# Mutations in a nanobody against protein-L-isoaspartate O-methyltransferase

The target is protein-L-isoaspartate O-methyltransferase from a Micrarchaeota archaeon.

Target sequence: MDSDAELVQQLLAGGWIRTERVKKAFLAVDRIFFVPEGARISAYEDYPMPIGYGQTISAPSVVAFMLEELDVQDGAKVLELGTGSGYNAALLSHLAGPKGKIVSVDIVPELTELAKNNLKKYGKAKNASLFSGDGSCGYDEEAPYDRIIVTAGMPYIEGHPLIKQLKADGKLIAPVGSRLHQDLILYSRGAYKKALPVMFVPLIGKCGFPRE

Starting nanobody, numbered sequentially like the target: QVQLVESGGGLVQAGGSLRLSCAASGRTSSIHLVGWFRQAQGKEREFVATIFWSGRFTYYTNSVKGRFTISRDDATNTVYLQMNSLKPEDTAIYYCAAIDVPTNELELKPEMMQYWGQGTQVTVSS

Co-folded model of the target and the binder:
């Protein structure tokens, strides 16, 4: 695939993008801004790519699936754990619109800086605030949130501090399970739904997995 | 269910080449990636290379970069490992393995793999 538009058509054909809102977000946020210079020829391929520090930019289909399930509304306040390259933060910024706010946390300071630089080049994510630190227990300073998205595997979700940081009618999506096997869990109003089995990198921190 | 069958192993002189094949059958549309692992005698099974089922992204362990190439033939659902400039330390049983779920991890561990082939012996003599 040679363009963002072709990638979007493939994601539609595969059923990964299902709504006009998510389609428009993917069209507006060109993935080329969020891949390393040496990987730009493969920017629009549907697989994760290395971004340094043992981390990846997630496959577009997986990102699309999570955003469709999370259903970010215009004006939403969103917490993202695992900033990475900033790609998902840019998508969230578009979905939430200018009245919304994105708080994105990554434990790797170098990735926070990478994401800030990528967002600056992209130029359209003024409502995204990026922080470095242990986000595994959330970011209470800006709570409560309308939506929470976690892009790394968590050991548990029931009783997790993130649930307390979610508004009563909010939604959360996160990979929950062991280091080797997780399910994407959609949480809403006390109910937990398994959406998709996955194998994501572990969320490192106090309320996540210990460092190996 | 996915079944994986390796072939192409054998005895080769140092500096030589071999091409391993991993034929996938069964529910192949569900495969997310295929990886090659190897196990030398007395050692743990270690990651060698992976290819995403799309056939476009590949990732290699450092000791084989520039010498090994992983590829896929879409028509036959077969993954290949072309091994060039072979060294005696490449001697091992080589295993093909697969995952049928999405992952954002590139440094694969044997414990992550859901399907395994039977293994094929590669012996590199000095």
């Amino acid at each position: 695939m040679d363009s963002d538009a072709e990638l979007v058509q493939q994601l539609l054909a595969g059923g990964w993008i299902r709504t006009e809102r998510v389609k428009k977000a993917f069209l507006a946020v060109d993935r080329i801004f969020f891949v390393p210079e040496g990987a730009r020829i493969s920017a629009y391929e549907d697989y994760p790519m290395p971004i340094g520090y043992g981390q990846t930019i997630s496959a577009p289909s997986v990102v699309a699936f999570m955003l469709e399930e999370l259903d970010v509304q215009d004006g939403a306040k969103v917490l993202e754990l695992g900033t990475g390259s900033g790609y998902n933060a840019a998508l969230l910024s578009h979905l939430a619109g200018p009245k919304g706010k994105i708080v994105s946390v990554d434990i790797v300071p170098e990735l926070t800086e990478l994401a800030k630089n990528n967002l600056k080049k992209y130029g359209k994510a003024k409502n995204a605030s990026l922080f470095s630190g242990d986000g595994s227990c959330g970011y209470d300073e800006e709570a409560p949130y309308d939506r929470i998205i976690v892009t790394a595997g968590m050991p548990y979700i029931e009783g997790h501090p993130l649930i307390k940081q979610l508004k009563a009618d909010g939604k959360l999506i996160a990979p929950v399970g062991s280091r080797l096997h997780q399910d994407l869990i959609l949480y809403s109003r006390g109910a937990y739904k398994k959406a998709l089995p996955v194998m994501f990198v572990p969320l490192i921190g106090k309320c996540g997995f210990p460092r190996e | 269910q996915v079944q994986l069958v390796e072939s192409g192993g054998g005895l080769v002189q140092a500096g030589g080449s071999l091409r391993l094949s991993c034929a996938a059958s069964g529910r192949t549309s569900s495969i997310h990636l295929v990886g090659w692992f190897r196990q030398a005698q007395g050692k743990e099974r270690e990651f060698v290379a992976t290819i995403f089922w799309s056939g476009r992204f590949t990732y290699y362990t450092n000791s084989v970069k520039g010498r090994f190439t992983i590829s896929r033939d879409d028509a036959t659902n077969t993954v290949y490992l072309q091994m060039n400039s072979l060294k005696p330390e490449d001697t091992a049983i080589y295993y093909c393995a697969a995952i049928d779920v999405p992952t954002n991890e590139l440094e694969l561990k044997p414990e992550m793999m859901q399907y395994w082939g039977q293994g094929t012996q590669v012996t590199v003599s000095s």

All structures and binding effects described here are computed predictions rather than measurements.

## Phe52 to Ile and Arg56 to Ser

Engineered into the starting design, Phe52 to Ile and Arg56 to Ser preserve predicted binding. In the binder's CDR2 loop, isoleucine keeps the phenylalanine's contact with target Tyr47 but loses Pro48, while position 56 trades a marginal contact with target Tyr47 for one with Glu45. Neither original side chain appears essential, and the starting design is retained.

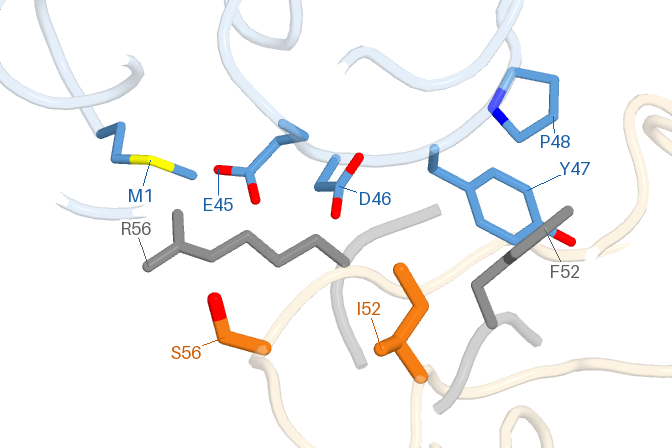
Phe52 to Ile and Arg56 to Ser, with old side chains in gray, new ones in orange, and target residues including Glu45, Tyr47 and Pro48 in blue. In every panel, a dashed line is a polar contact in that particular model; the text goes by what most predictions agree on, which may be fewer bonds.

## Arg56 to Tyr, Phe57 to Thr and Asn104 to Trp

For predicted binding, combining Arg56 to Tyr, Phe57 to Thr and Asn104 to Trp is very harmful. Asn104, in CDR3, originally hydrogen bonds to target Thr56, Thr151, Met199 and Val201, and Phe57 rests against target Tyr47 and Pro50. Tryptophan may be too large for position 104, but the variant cannot be placed reliably on the target, so its contacts are unknown.

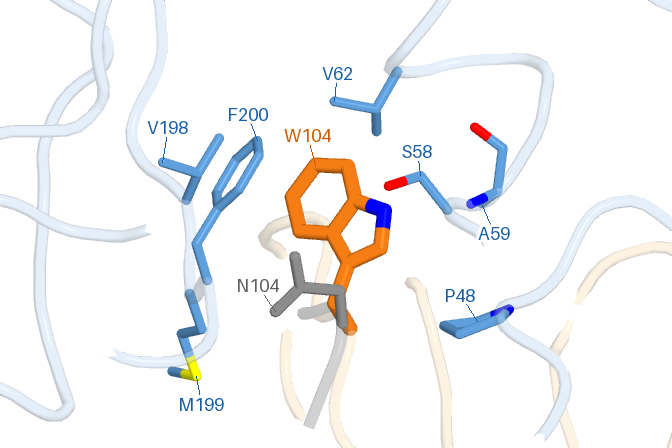
Asn104 to Trp, with target Ser58, Met199 and Phe200.

## Thr103 to Asn, Asn104 to Pro and Glu105 to Leu

If Thr103 to Asn, Asn104 to Pro and Glu105 to Leu are made, the nanobody is expected to bind far worse. The original residues all engage the target's Met199 to Val201 segment. No dependable arrangement emerges for the variant, although proline's lack of an amide hydrogen could disrupt backbone pairing there.

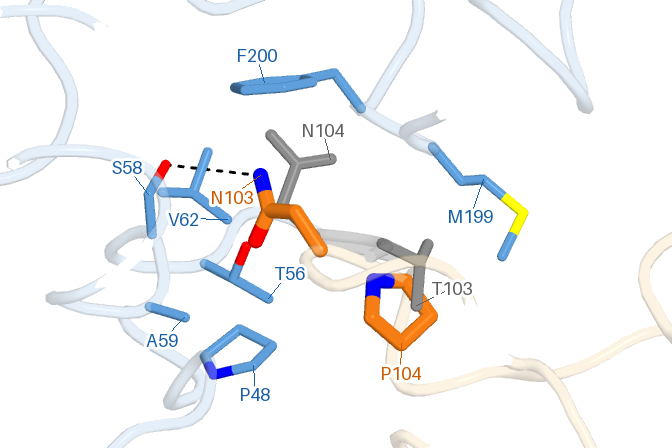
Asn104 to Pro and Thr103 to Asn, with target Thr56, Met199 and Phe200.

## His32 to Tyr and Glu105 to Gln

Should His32 to Tyr and Glu105 to Gln be made, recognition of the target is predicted to improve. Glu105 only lies against target Val201, whereas glutamine also contacts Phe200 and hydrogen bonds to its backbone, plausibly because an amide can donate a bond that a carboxylate cannot. Tyr32 grazes target Tyr47, Pro48 and Ala59, where histidine has no stable contact, and the backbone of binder Glu111 gains a bond to target His181. Both mutations are carried forward.

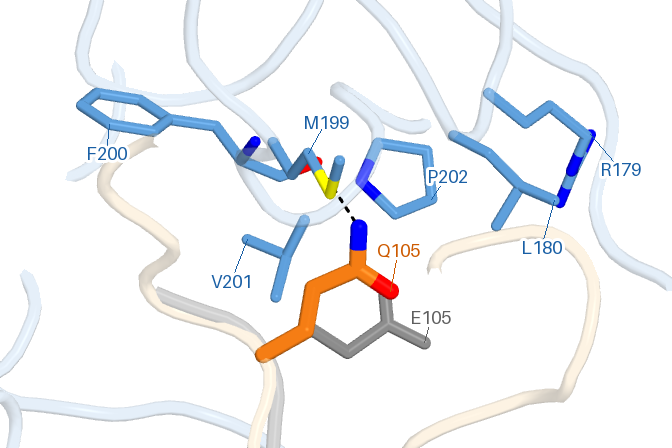
Glu105 to Gln, with target Arg179, Phe200 and Val201.

## Phe57 to Ile and Val101 to Tyr

By the model's reckoning, the variant with Phe57 to Ile and Val101 to Tyr is a much weaker binder than the best design so far. Position 57 shifts from target Pro50 to Glu45, Asp46 and Tyr47. Tyr101 keeps valine's contacts with target Pro197 and Met199 and adds Val198. These contacts do not readily explain the loss.

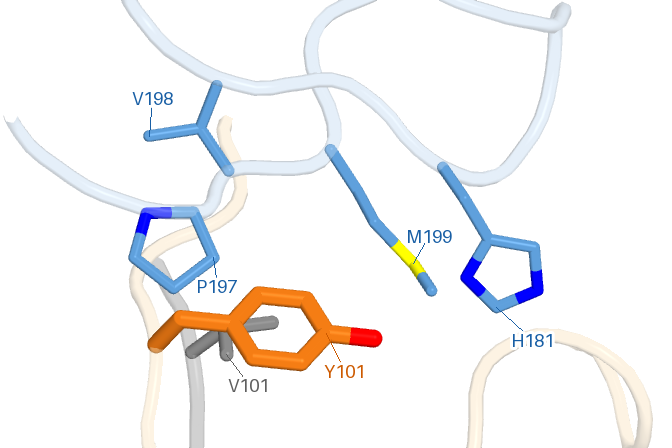
Val101 to Tyr, with target Pro197, Val198 and Met199.

## Phe57 to Gly, Asn104 to Ser and Met112 to Gln

Introduced into the best design so far, Phe57 to Gly, Asn104 to Ser and Met112 to Gln tighten predicted binding. Serine keeps asparagine's bonds to target Thr56, Met199 and Val201, losing the one to Thr151. Gln112 lies against target Leu180 and Met199 as methionine does, but adds a bond to the Leu180 backbone. Binder Gln105 also gains a bond to target Arg179, and binder Lys109 reaches Leu180. These gains may outweigh the contact with target Pro50 that Gly57 gives up, and all three mutations are kept.

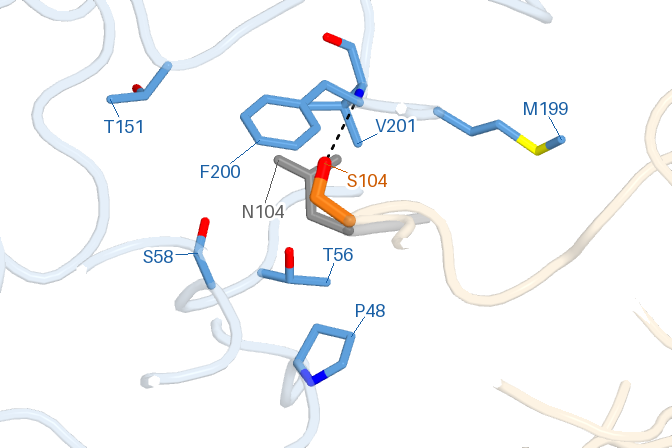
Asn104 to Ser, with target Thr56, Thr151, Met199 and Val201.

## Tyr32 to Lys, Gly57 to Arg and Thr103 to Val

Together, Tyr32 to Lys, Gly57 to Arg and Thr103 to Val are highly detrimental to modelled binding. Valine resembles threonine in shape and still touches target Met199, but it has no hydroxyl to bond to that residue's backbone. Position 32 stays peripheral, and Arg57 meets target Tyr47 more fully than glycine does. The missing bond is one plausible cause.

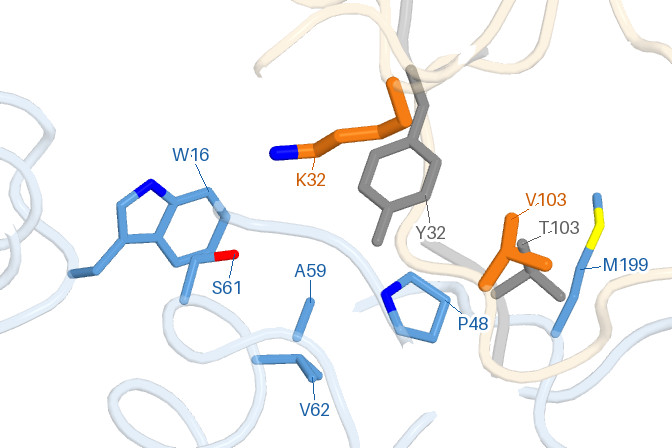
Thr103 to Val and Tyr32 to Lys, with target Trp16 and Met199.

## Gly55 to Arg and Ser104 to Pro

If Gly55 to Arg and Ser104 to Pro are made, predicted binding is far worse. Arg55 turns a glancing contact into a salt bridge with target Asp46. However, Pro104 loses serine's bonds to target Met199 and Val201, and binder Gln105 exchanges its bonds to target Arg179 and Phe200 for one to Met199. Proline probably unsettles this stretch of CDR3.

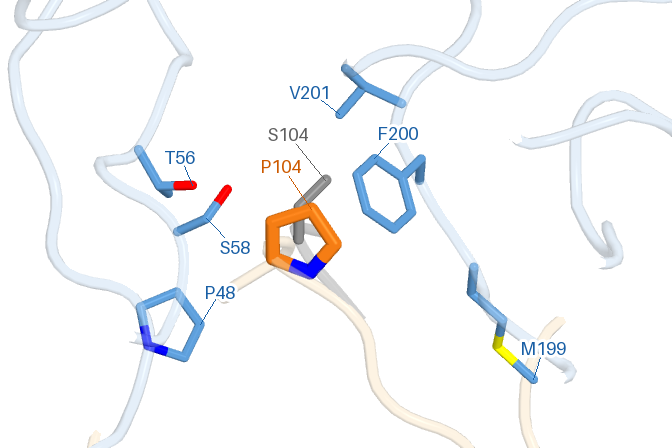
Ser104 to Pro, with target Thr56, Met199 and Val201.

## Ile99 to Leu, Asp100 to Thr and Pro102 to Tyr

Should Ile99 to Leu, Asp100 to Thr and Pro102 to Tyr be made, computed recognition continues essentially unaltered. Position 99 still touches target Met199, and position 100 still has no lasting contact. Tyr102 keeps proline's contacts and adds target Ala59, Val198 and Phe200, while binder Ser104 loses Phe200. The larger footprint brings no clear net gain, and the variant is not adopted.

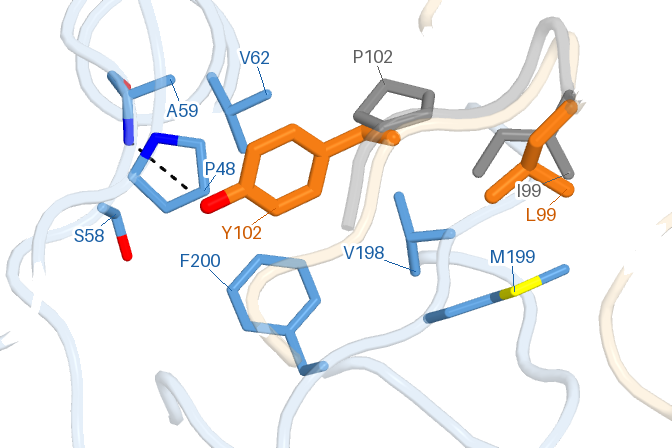
Pro102 to Tyr and Ile99 to Leu, with target Ala59, Val62, Met199 and Phe200.

## Gly55 to Arg, Gln105 to Ser and Leu106 to Ser

The model rates the variant with Gly55 to Arg, Gln105 to Ser and Leu106 to Ser a weaker binder than the best design so far. Ser105 appears too short for glutamine's bonds to target Arg179 and Phe200. Ser106 replaces leucine's packing against target Pro48, Pro50 and Thr56 with a bond to the Pro48 backbone. The salt bridge from Arg55 to target Asp46 evidently does not compensate.

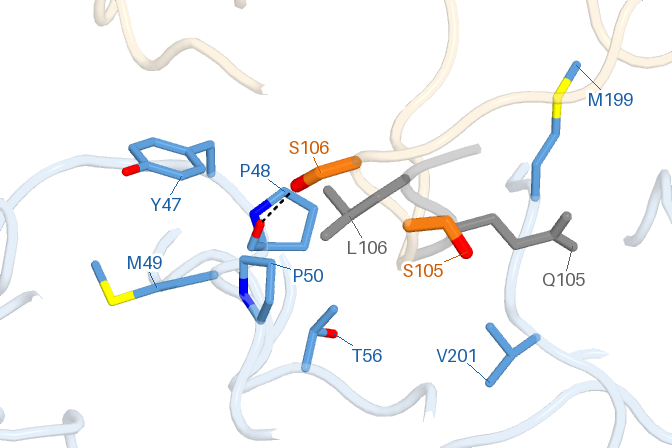
Gln105 to Ser and Leu106 to Ser, with target Pro48, Pro50, Thr56 and Val201.

## Phe52 to Tyr, Ser54 to Arg and Pro102 to Tyr

Built into the best design so far, Phe52 to Tyr, Ser54 to Arg and Pro102 to Tyr strengthen predicted binding. Tyr52 retains target Tyr47 and Pro48, and Arg54 forms a salt bridge with target Asp46, which serine scarcely reaches. Tyr102 extends proline's packing on target Val62 to Pro48, Ala59, Val198 and Phe200, and bonds to the Ala59 backbone. Because Tyr102 also appears in an earlier neutral variant, any benefit seems to depend on the accompanying mutations. All three are carried forward.

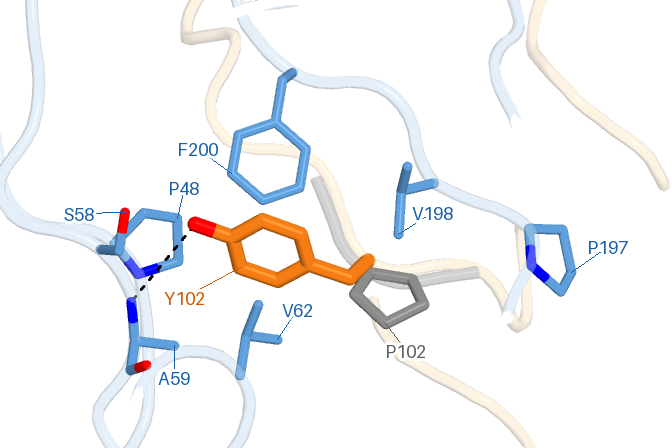
Pro102 to Tyr, with target Pro48, Ala59, Val62 and Phe200.

## Gly55 to Pro, Ser104 to Pro and Leu106 to Phe

For computed binding, Gly55 to Pro, Ser104 to Pro and Leu106 to Phe are jointly very damaging. Pro55 gains contact with target Asp46 and Tyr47, and Phe106 with target Gly54, but binder Arg56 loses its backbone bond and packing with target Glu45. Pro104 again forfeits the bonds to target Met199 and Val201, supporting the inference that proline is unsuitable here.

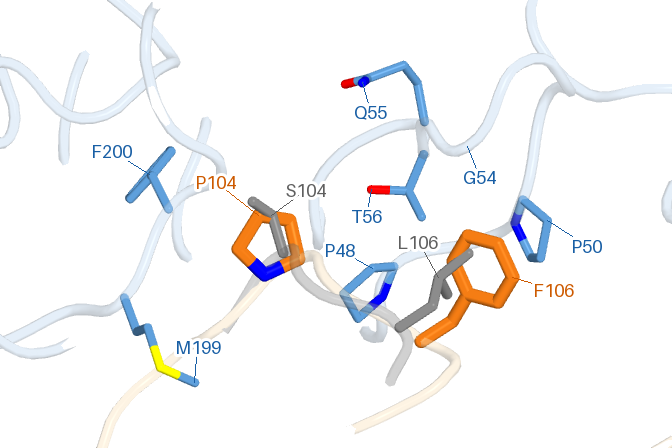
Ser104 to Pro and Leu106 to Phe, with target Pro50, Thr56 and Met199.

## Tyr32 to Arg, Tyr52 to Phe and Gly57 to Arg

If Tyr32 to Arg, Tyr52 to Phe and Gly57 to Arg are made, the nanobody is predicted to bind much less well. Position 32 remains marginal and position 52 keeps its partners. Unlike glycine, Arg57 forms a salt bridge with target Glu45, but binder Arg56 loses its backbone bond and packing there. The neighbouring arginines may compete, though the contacts leave the size of the loss unexplained.

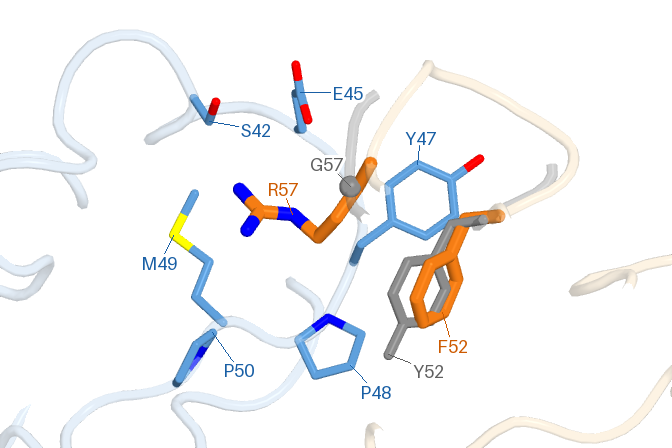
Gly57 to Arg and Tyr52 to Phe, with target Glu45, Tyr47, Pro48 and Met49.

## Gly57 to Ala and Tyr102 to Ala

Should Gly57 to Ala and Tyr102 to Ala be made, recognition is expected to deteriorate. Ala102 keeps the backbone bond to target Met199 but loses all of the ring's packing and the bond to target Ala59. Ala57 gains firmer contact with target Tyr47, so the vacated, largely nonpolar site around position 102 is the likelier cause.

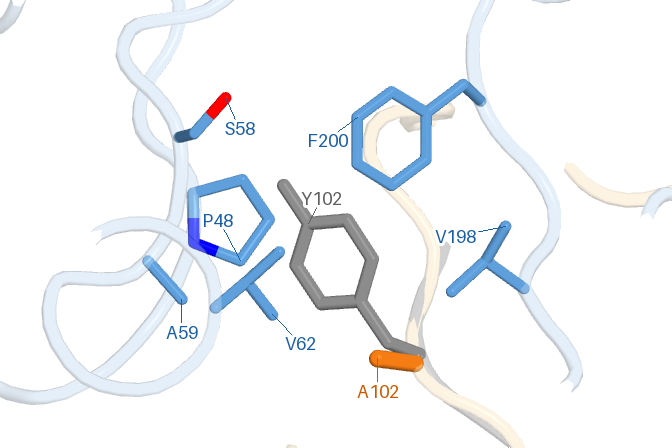
Tyr102 to Ala, with target Ala59, Val62, Val198 and Phe200.

## Arg54 to Ser, Tyr102 to Trp and Gln112 to Thr

As modelled, the variant with Arg54 to Ser, Tyr102 to Trp and Gln112 to Thr binds far more weakly than the best design so far. The mutations respectively remove the salt bridge to target Asp46 and the bonds to the target backbone at Ala59 and Leu180. Much of the packing survives, which suggests that these polar interactions matter collectively.

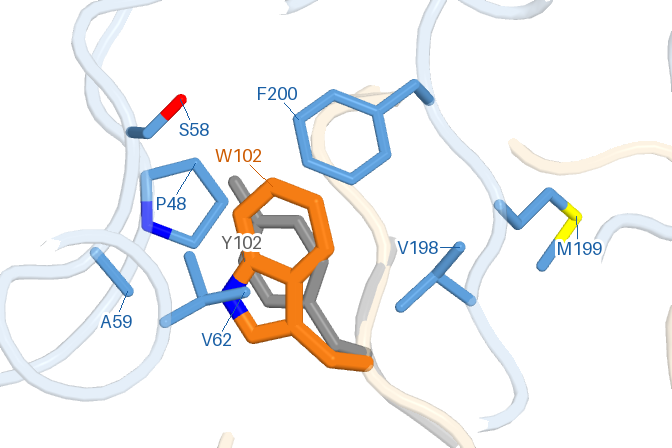
Tyr102 to Trp, with target Ser58, Ala59, Val62 and Phe200.

## Val101 to Pro, Tyr102 to Phe and Gln105 to Arg

Engineered into the best design so far, Val101 to Pro, Tyr102 to Phe and Gln105 to Arg greatly loosen predicted binding. The variant's position on the target is too uncertain to assign contacts. Proline could distort the loop beside target Pro197 to Met199, phenylalanine lacks a hydroxyl for target Ala59, and arginine may not reproduce glutamine's hydrogen bonds.

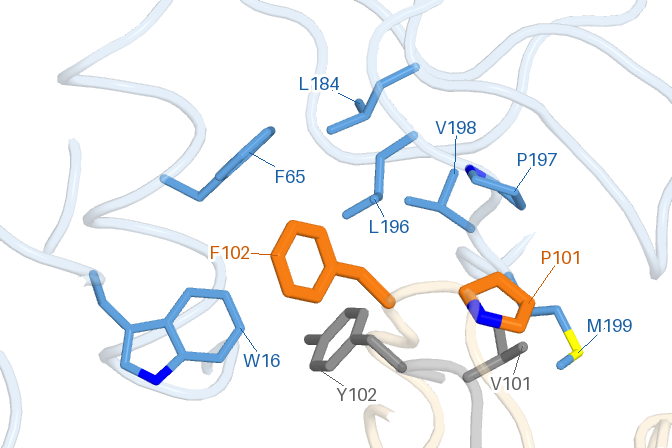
Tyr102 to Phe and Val101 to Pro, with target Pro197, Val198 and Met199.

## The final design and what the target favors

The best design overall carries His32 to Tyr, Phe52 to Tyr, Ser54 to Arg, Phe57 to Gly, Pro102 to Tyr, Asn104 to Ser, Glu105 to Gln and Met112 to Gln. It is predicted to bind far better than the starting nanobody, through a confidently modelled interface.

Final sequence: QVQLVESGGGLVQAGGSLRLSCAASGRTSSIYLVGWFRQAQGKEREFVATIYWRGRGTYYTNSVKGRFTISRDDATNTVYLQMNSLKPEDTAIYYCAAIDVYTSQLELKPEQMQYWGQGTQVTVSS

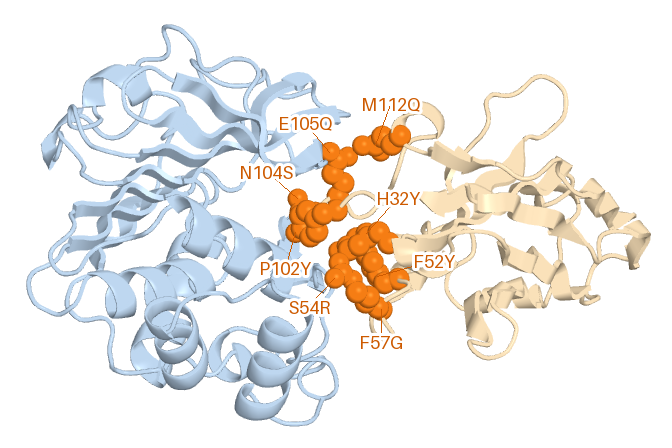
The final complex, with the target in pale blue, the binder in pale orange and side chains that differ from the start as orange spheres.

Every variant combines mutations, so individual preferences remain inferences. The predictions favor a CDR3 that follows target Pro197 to Val201, with the backbone at binder positions 102 and 104 bonded to target Met199. Tyrosine at 102 supplies both a ring and a hydroxyl, while aliphatic residues at 99, 101 and 106 provide packing. Binder Thr103, Ser104, Gln105 and Gln112 offer neutral polar groups to the target's backbone. In CDR2, the favored arrangement has an aromatic residue at 52, arginines at 54 and 56 facing target Asp46 and Glu45, and glycine at 57.

The predictions disfavor variants with proline or tryptophan at 104, tyrosine or proline at 101, or positive charges at both 32 and 57. They also argue against giving up CDR3 hydrogen bonds, even in exchange for a new salt bridge in CDR2.